# Substitutions in a nanobody against a bacterial DUF1330 protein

A tyrosine on one of the target's helices sits among nonpolar side chains from the neighboring strands and helices. This site belongs to a bacterial DUF1330 domain-containing protein, and the binder was a 121-residue nanobody.

Target sequence: MAAYIIFDVEVTKPEMADDYLKLANESLTPFQSKTIVHGGVVEVLEGDWEPERVVVVEFESMEQARQWYMSPAYTKAKDILRRAASCNVILIEGV

Starting nanobody: QVQLVESGGGLVQAGGSLRLSCTASGYTLGISIMAWYRQAPGKERELVAAITSGGSTDYADSVKGRFTISRDNTKNTVSLQMDSLKPEDTAVYYCNAVLENPMFGTTSDFWGQGTQVTVSS

Modelled complex:
Amino acid sequence: MAAYIIFDVEVTKPEMADDYLKLANESLTPFQSKTIVHGGVVEVLEGDWEPERVVVVEFESMEQARQWYMSPAYTKAKDILRRAASCNVILIEGV
Amino acid sequence: QVQLVESGGGLVQAGGSLRLSCTASGYTLGISIMAWYRQAPGKERELVAAITSGGSTDYADSVKGRFTISRDNTKNTVSLQMDSLKPEDTAVYYCNAVLENPMFGTTSDFWGQGTQVTVSS
């Protein structure tokens, strides 16, 4: 079953963008993943949730998604992201 | 973090054909657009053709119907088939790749060293 990691991101230090991208992309190399939402335009249809930027990454399974998210390689990128943005991140099983 | 290597340039007679190739290496999963630009002596660099990862293409008016861009996402290779070449197509052709940063909403451009195409009359 596919799995999805969803990032709800508000960037506060845009100058850290390249440092994050390099490490995040390197961390994904051993995994089968696909970014399926690339921070496209968000239209709020109802409710109080008003995300600025949403990124969705698809993985082959919940276990693959967890292994990536918890990997030492992504953890280096994650540390940069935590300093550069306010994030809410969830992992969801798909069909 | 992306390296681009071009090949396929050279000397060709007017009316002839040439095929350029460019291979991306390094981290390539985030490449959204690959393109060919060209620069003739004394002129500014101009877009020749571009292709998205989904296969959508765009061409400069001066090359429509004569040039065809194609992309192999598994090999991270972009090619430019150039037919019915004219002397005014003489230029250095550069490969370009656009790498997306979806988390920050930015992009980064990468460029090859360029390959010379010379079309003799």

Every structure and outcome here came from computation, not experiment. Residues are numbered sequentially along each chain, without an antibody numbering scheme.

At the start, the nanobody's CDR3 loop made most of the contacts, including those with the target's Tyr20, while CDR1 reached the target's Asn25. Each trial altered the best design so far.

## Trial 1: M103R+G105F

In CDR3, Met103 packed against the target's Phe7, Val9, Tyr20, Val55 and Leu81, while Gly105 grazed its Arg53. Next to the starting design, the variant was predicted to bind far worse. It had no reliable pose. Burying a charge among nonpolar residues is probably costly, though a bulky ring replacing glycine could also be responsible.

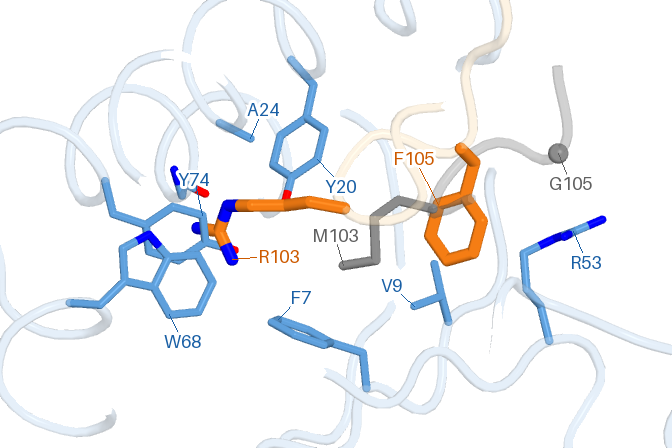
M103R+G105F laid onto the earlier design's pose near the target's Phe7, Tyr20 and Arg53, with old side chains gray, new ones orange and target residues blue. In every panel, a dashed line is a polar contact in that particular model; only those that persist from model to model count as bonds in the text.

## Trial 2: P102G+S108R

Pro102 of CDR3 rested on the target's His38 and Val55, and its backbone hydrogen-bonded to Arg53. Ser108 brushed the target's Asp18. Put simply, the pair made the modelled binder stick less tightly. Its placement was uncertain. Glycine may have loosened a loop that proline stiffened, but the arginine's share is unknown.

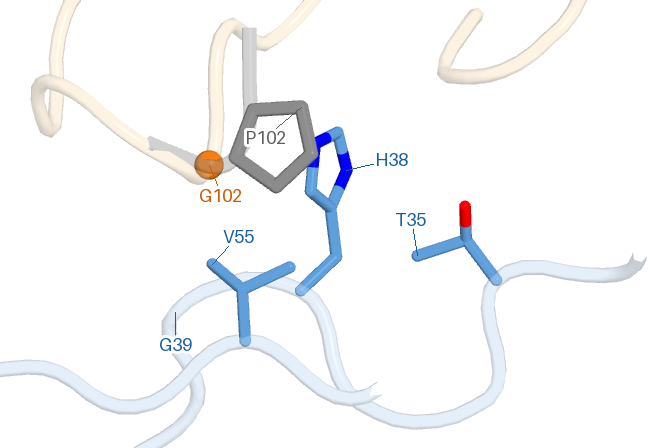
P102G beside the target's His38 and Val55.

## Trial 3: E100D+M103L

Glu100 of CDR3 hydrogen-bonded to the target's His38, and Met103 lay in the nonpolar patch around Phe7. Together, the substitutions had no appreciable predicted effect and were not kept.

Asp100 lost the hydrogen bond, and Leu103 retained all of methionine's partners except Val9. Elsewhere, Phe104 lost contact with the target's Pro14, while the Gly26 backbone and Ser108 gained hydrogen bonds to the target's Asn25 and Asp18, respectively. Leucine seems an acceptable nonpolar stand-in, although gains may have masked losses.

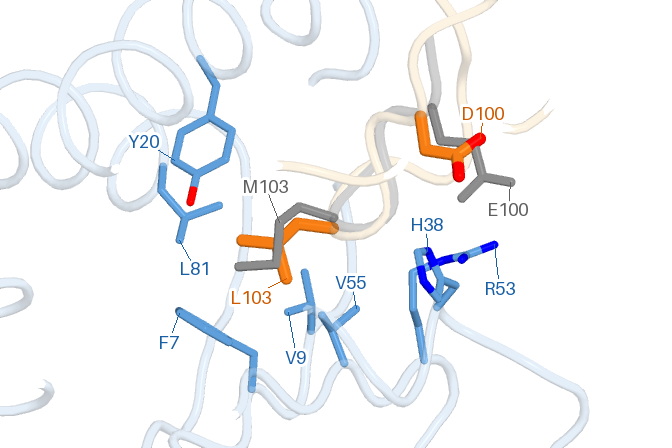
E100D+M103L with the target's His38, Phe7, Val9 and Tyr20.

## Trial 4: E100D+N101R

Alongside Glu100 and its bond to the target's His38, Asn101 hydrogen-bonded to the backbone of the target's Ala17 and touched Leu21. The expected effect on affinity was detrimental. No dependable pose emerged. Since E100D had been tolerated in trial 3, suspicion falls on arginine, which may be too long to reproduce asparagine's bond.

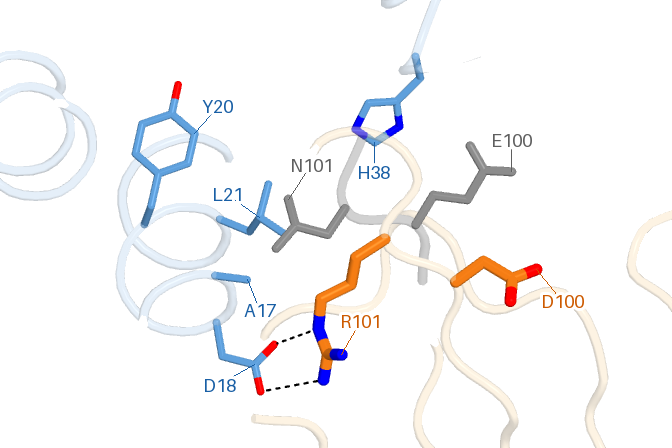
E100D+N101R near the target's Ala17, Leu21 and His38.

## Trial 5: F104S

Phe104 of CDR3 occupied a pocket formed by the target's Val11, Pro14, Met16, Ala17, Tyr20, Leu81 and Ala84. In the prediction, F104S appeared to compromise binding severely. The complex was left poorly defined, presumably because small, polar serine cannot fill this largely nonpolar space.

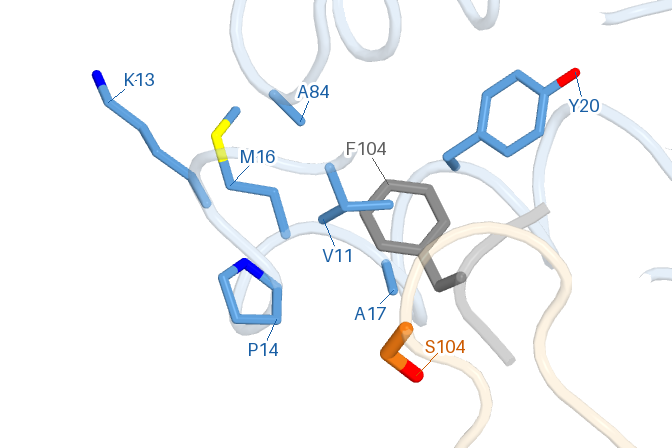
F104S amid the target's Val11, Pro14, Tyr20 and Ala84.

## Trial 6: F104L+G105N

These substitutions replaced the ring in that pocket and the adjacent glycine, which skimmed the target's Arg53. Compared with the starting design, the variant was computed to bind much more weakly. It could not be placed reliably. Either a smaller pocket residue or the loss of glycine's backbone freedom might explain this.

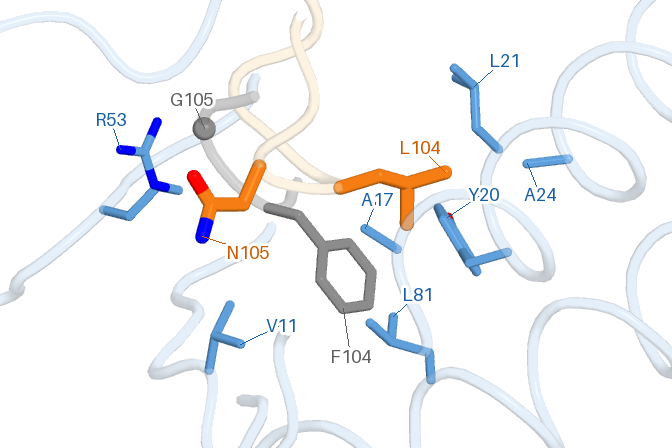
F104L+G105N laid onto the earlier design's pose near the target's Val11, Tyr20 and Arg53.

## Trial 7: T106E

Thr106 of CDR3 made only glancing contact with the target's Ala17. In short, T106E was predicted to loosen the binder's grip greatly. No trustworthy pose was found. So light a contact does not explain the loss, though repulsion from the target's nearby Asp18 is possible.

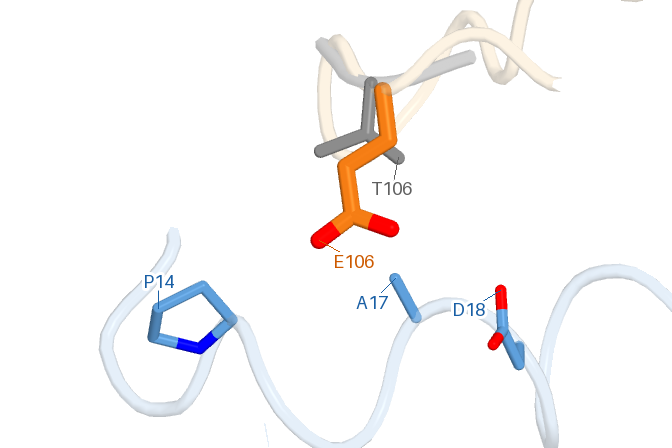
T106E near the target's Pro14, Ala17 and Asp18.

## Trial 8: P102I+F104D

Pro102 lay against the target's His38 and Val55, and Phe104 sat in the pocket beside Tyr20. For modelled binding, the combination was highly unfavorable. The binding geometry was unresolved. A carboxylate probably suits that greasy pocket poorly, and isoleucine's effect could not be separated out.

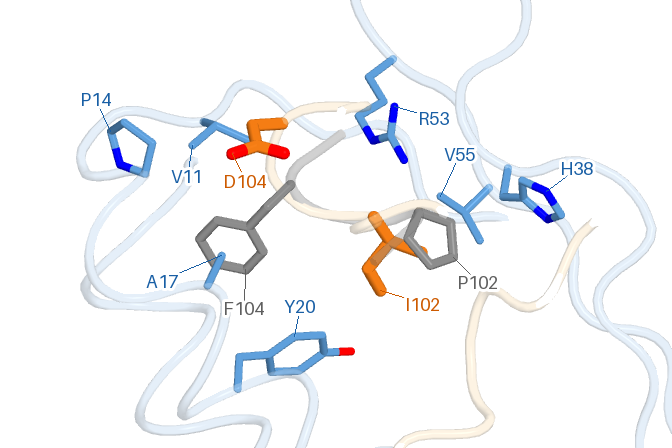
P102I+F104D with the target's Val11, Tyr20, His38 and Val55.

## Trial 9: F104L

Here the ring contacting the target's Val11, Tyr20 and Leu81 became leucine, with no accompanying substitution. The predicted effect on affinity was strongly detrimental. Again the pose was uncertain. Leucine alone could therefore account for trial 6, which suggests that the pocket needs size or a flat ring as well as nonpolar character.

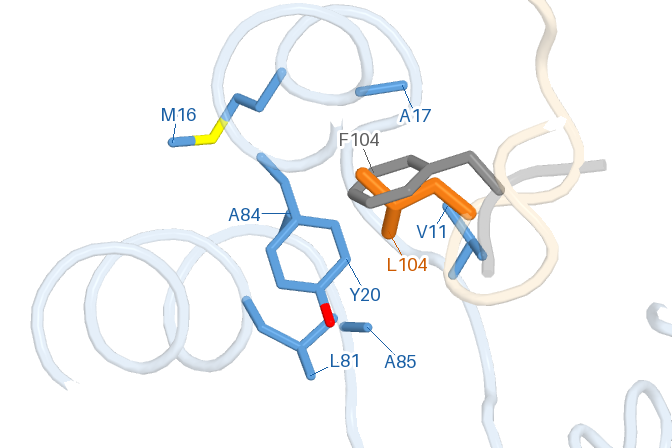
F104L among the target's Val11, Tyr20, Leu81 and Ala84.

## Trial 10: Y27S+F104I

Tyr27 of CDR1 leaned on the target's Asn25, while Phe104 filled the pocket. According to the calculation, the pair appeared to weaken binding sharply. It yielded no credible pose. Isoleucine plausibly shared leucine's shortcomings, although Y27S may have contributed.

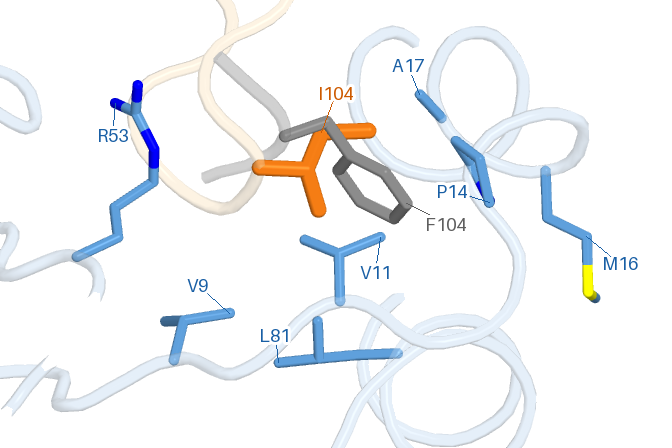
F104I near the target's Val11, Pro14 and Leu81.

## Trial 11: N101D+P102G

Asn101 bonded to the backbone of the target's Ala17, and Pro102 touched His38 and Val55. Against the starting design, still the best so far, this variant was predicted to bind worse. Its position on the target was unclear. Aspartate cannot donate a hydrogen bond as asparagine does, and glycine removes proline's packing, so either could have mattered.

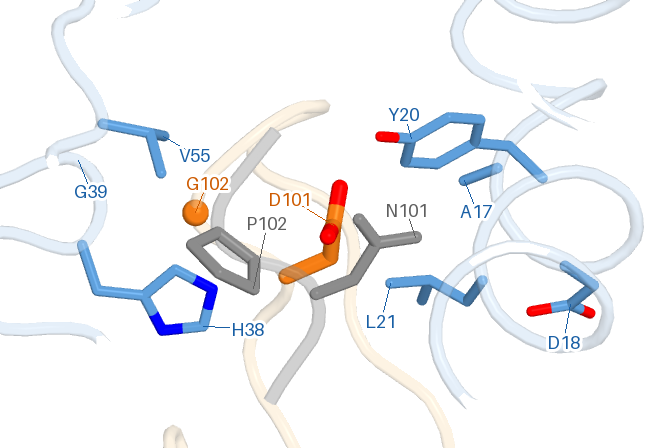
N101D+P102G near the target's Ala17, Leu21, His38 and Val55.

## Trial 12: Y27I+F104W

The residues replaced were again Tyr27, against the target's Asn25, and Phe104, in the pocket. Put simply, the modelled binder stuck far more tightly, and it became the best design so far.

Trp104 kept all of phenylalanine's partners and added hydrogen bonding to the backbone of the target's Lys13 and Pro14. Ile27 only grazed Asn25, but the Gly26 backbone and Thr28 gained hydrogen bonds to it. Ser108 bonded to the target's Asp18, while Leu99 lost contact with Leu21.

Tryptophan offers a larger ring and an NH donor, which plausibly suit a nonpolar pocket edged by exposed backbone. CDR1's contacts changed too, however, so neither substitution can take sole credit.

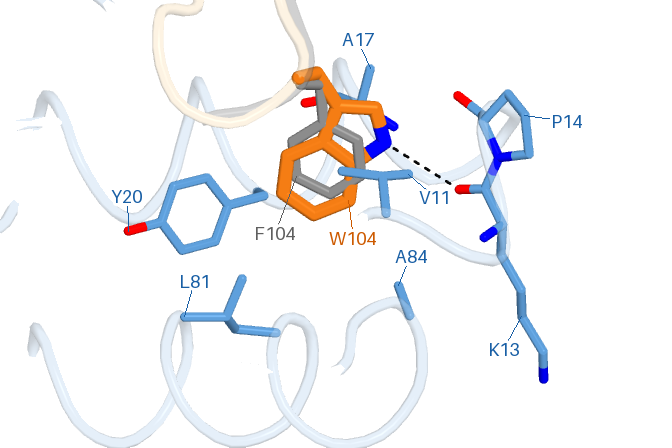
F104W with the target's Val11, Lys13, Pro14 and Tyr20.

## Trial 13: L29D+G105I

In the design carrying Y27I+F104W, Leu29 of CDR1 packed against the target's Leu21 and Asn25, and its backbone hydrogen-bonded to Asn25. Gly105 lightly touched the target's Arg53. The substitutions were computed to be very unfavorable for binding. No convincing pose remained. Aspartate may have spoiled a nonpolar contact, or branched isoleucine may have strained CDR3.

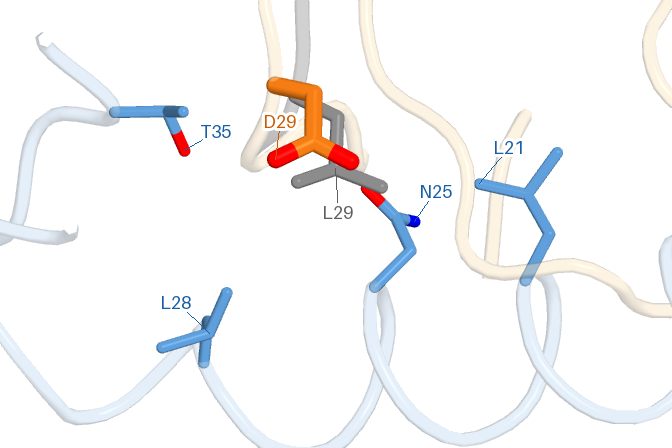
L29D laid onto the earlier design's pose near the target's Leu21, Asn25 and Leu28.

## Trial 14: S108M

Ser108 of CDR3 hydrogen-bonded to the target's Asp18. The expected effect of S108M on affinity was beneficial, and it was carried forward. Met108 gave up that bond and lay along the target's Asp18, Leu21 and Lys22. Covering the leucine and the carbon chains of its charged neighbors was probably worth more than one exposed hydrogen bond.

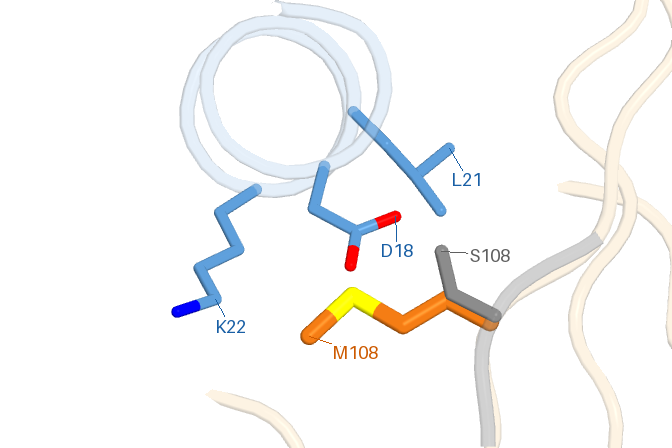
S108M against the target's Asp18, Leu21 and Lys22.

## Trial 15: T107V

Thr107 of CDR3 had only a faint contact with the target's Asp18. In the model, T107V appeared to impair binding heavily. The variant lacked a reliable pose, which the contacts do not explain. Valine has nearly threonine's shape, so the missing hydroxyl may have supported the loop itself.

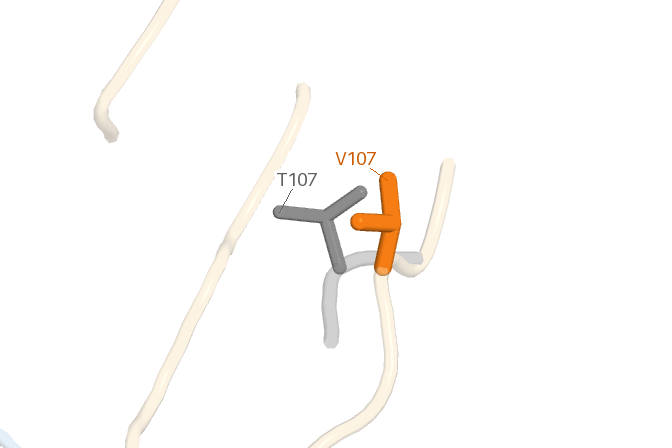
T107V laid onto the earlier design's pose, with no target residue close enough to be drawn.

## Trial 16: G30L

Gly30 of CDR1 had no persistent contact with the target. Next to the best design so far, the G30L variant was predicted to bind about equally well, and it was not kept. Leu30 reached the target's His38, while Leu29 and Leu99 picked up the target's Leu28 and Leu21, respectively. The extra contacts brought no clear benefit, perhaps because they were peripheral.

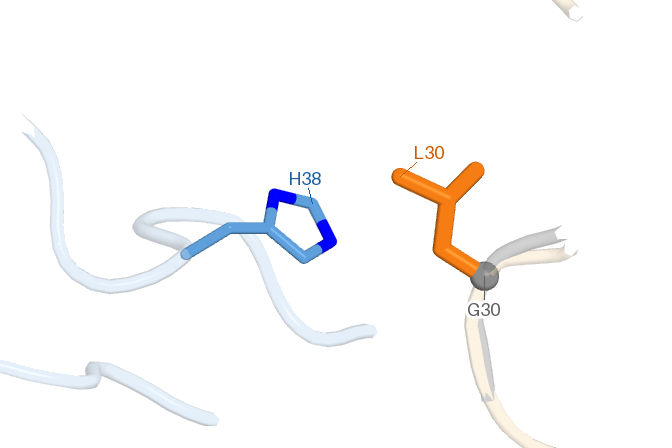
G30L beside the target's His38.

## Trial 17: T28A

Thr28 of CDR1 hydrogen-bonded to the target's Asn25 through both backbone and side chain, and it touched the target's Leu28. Simply put, T28A was predicted to tighten the binder's hold, and it was retained. Ala28 kept a backbone bond to Asn25 and packed against the target's Leu28 and Thr29. The smaller side chain may have let CDR1 settle closer to the helix, outweighing the lost bonds.

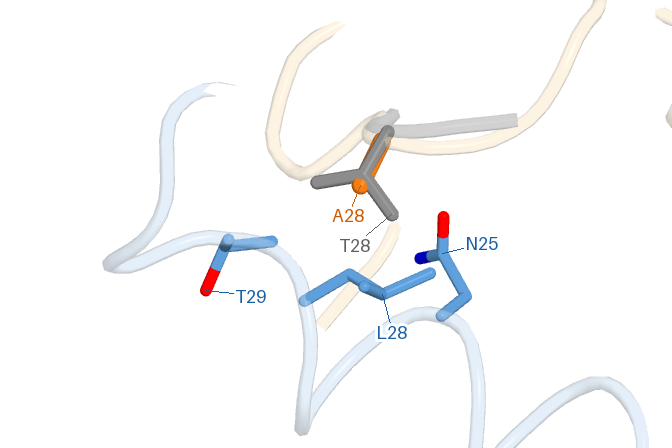
T28A with the target's Asn25, Leu28 and Thr29.

## What this target wants from a binder

The best design overall carried Y27I+T28A+F104W+S108M. It was predicted to bind far better than the start, with a confidently modelled interface.

Final nanobody: QVQLVESGGGLVQAGGSLRLSCTASGIALGISIMAWYRQAPGKERELVAAITSGGSTDYADSVKGRFTISRDNTKNTVSLQMDSLKPEDTAVYYCNAVLENPMWGTTMDFWGQGTQVTVSS

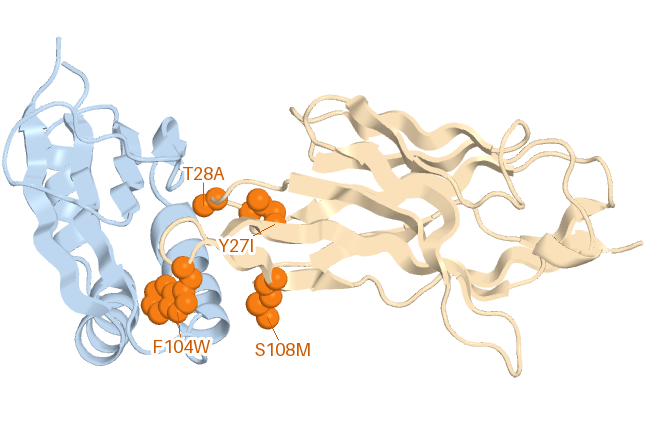
The final complex, with the target pale blue, the binder pale orange and side chains differing from the start as orange spheres.

The predictions favor a nonpolar CDR3 core against the target's Tyr20. Binder position 104 wants a large aromatic residue, with tryptophan also able to bond to the pocket's backbone. Position 103 suits methionine and seems to tolerate leucine. Asn101 and Pro102 appear worth keeping for their hydrogen bonds and fit, although neither was changed alone.

Around that core, the models favor methionine at 108 along the target's Leu21, and a CDR1 whose backbone bonds to the target's Asn25, with a small residue at 28 and leucine retained at 29.

They argue against smaller or polar residues at 104, glutamate at 106 and valine at 107. Charge at 103 or 29 and any replacement of Gly105 also look risky, though these were tried only alongside other substitutions.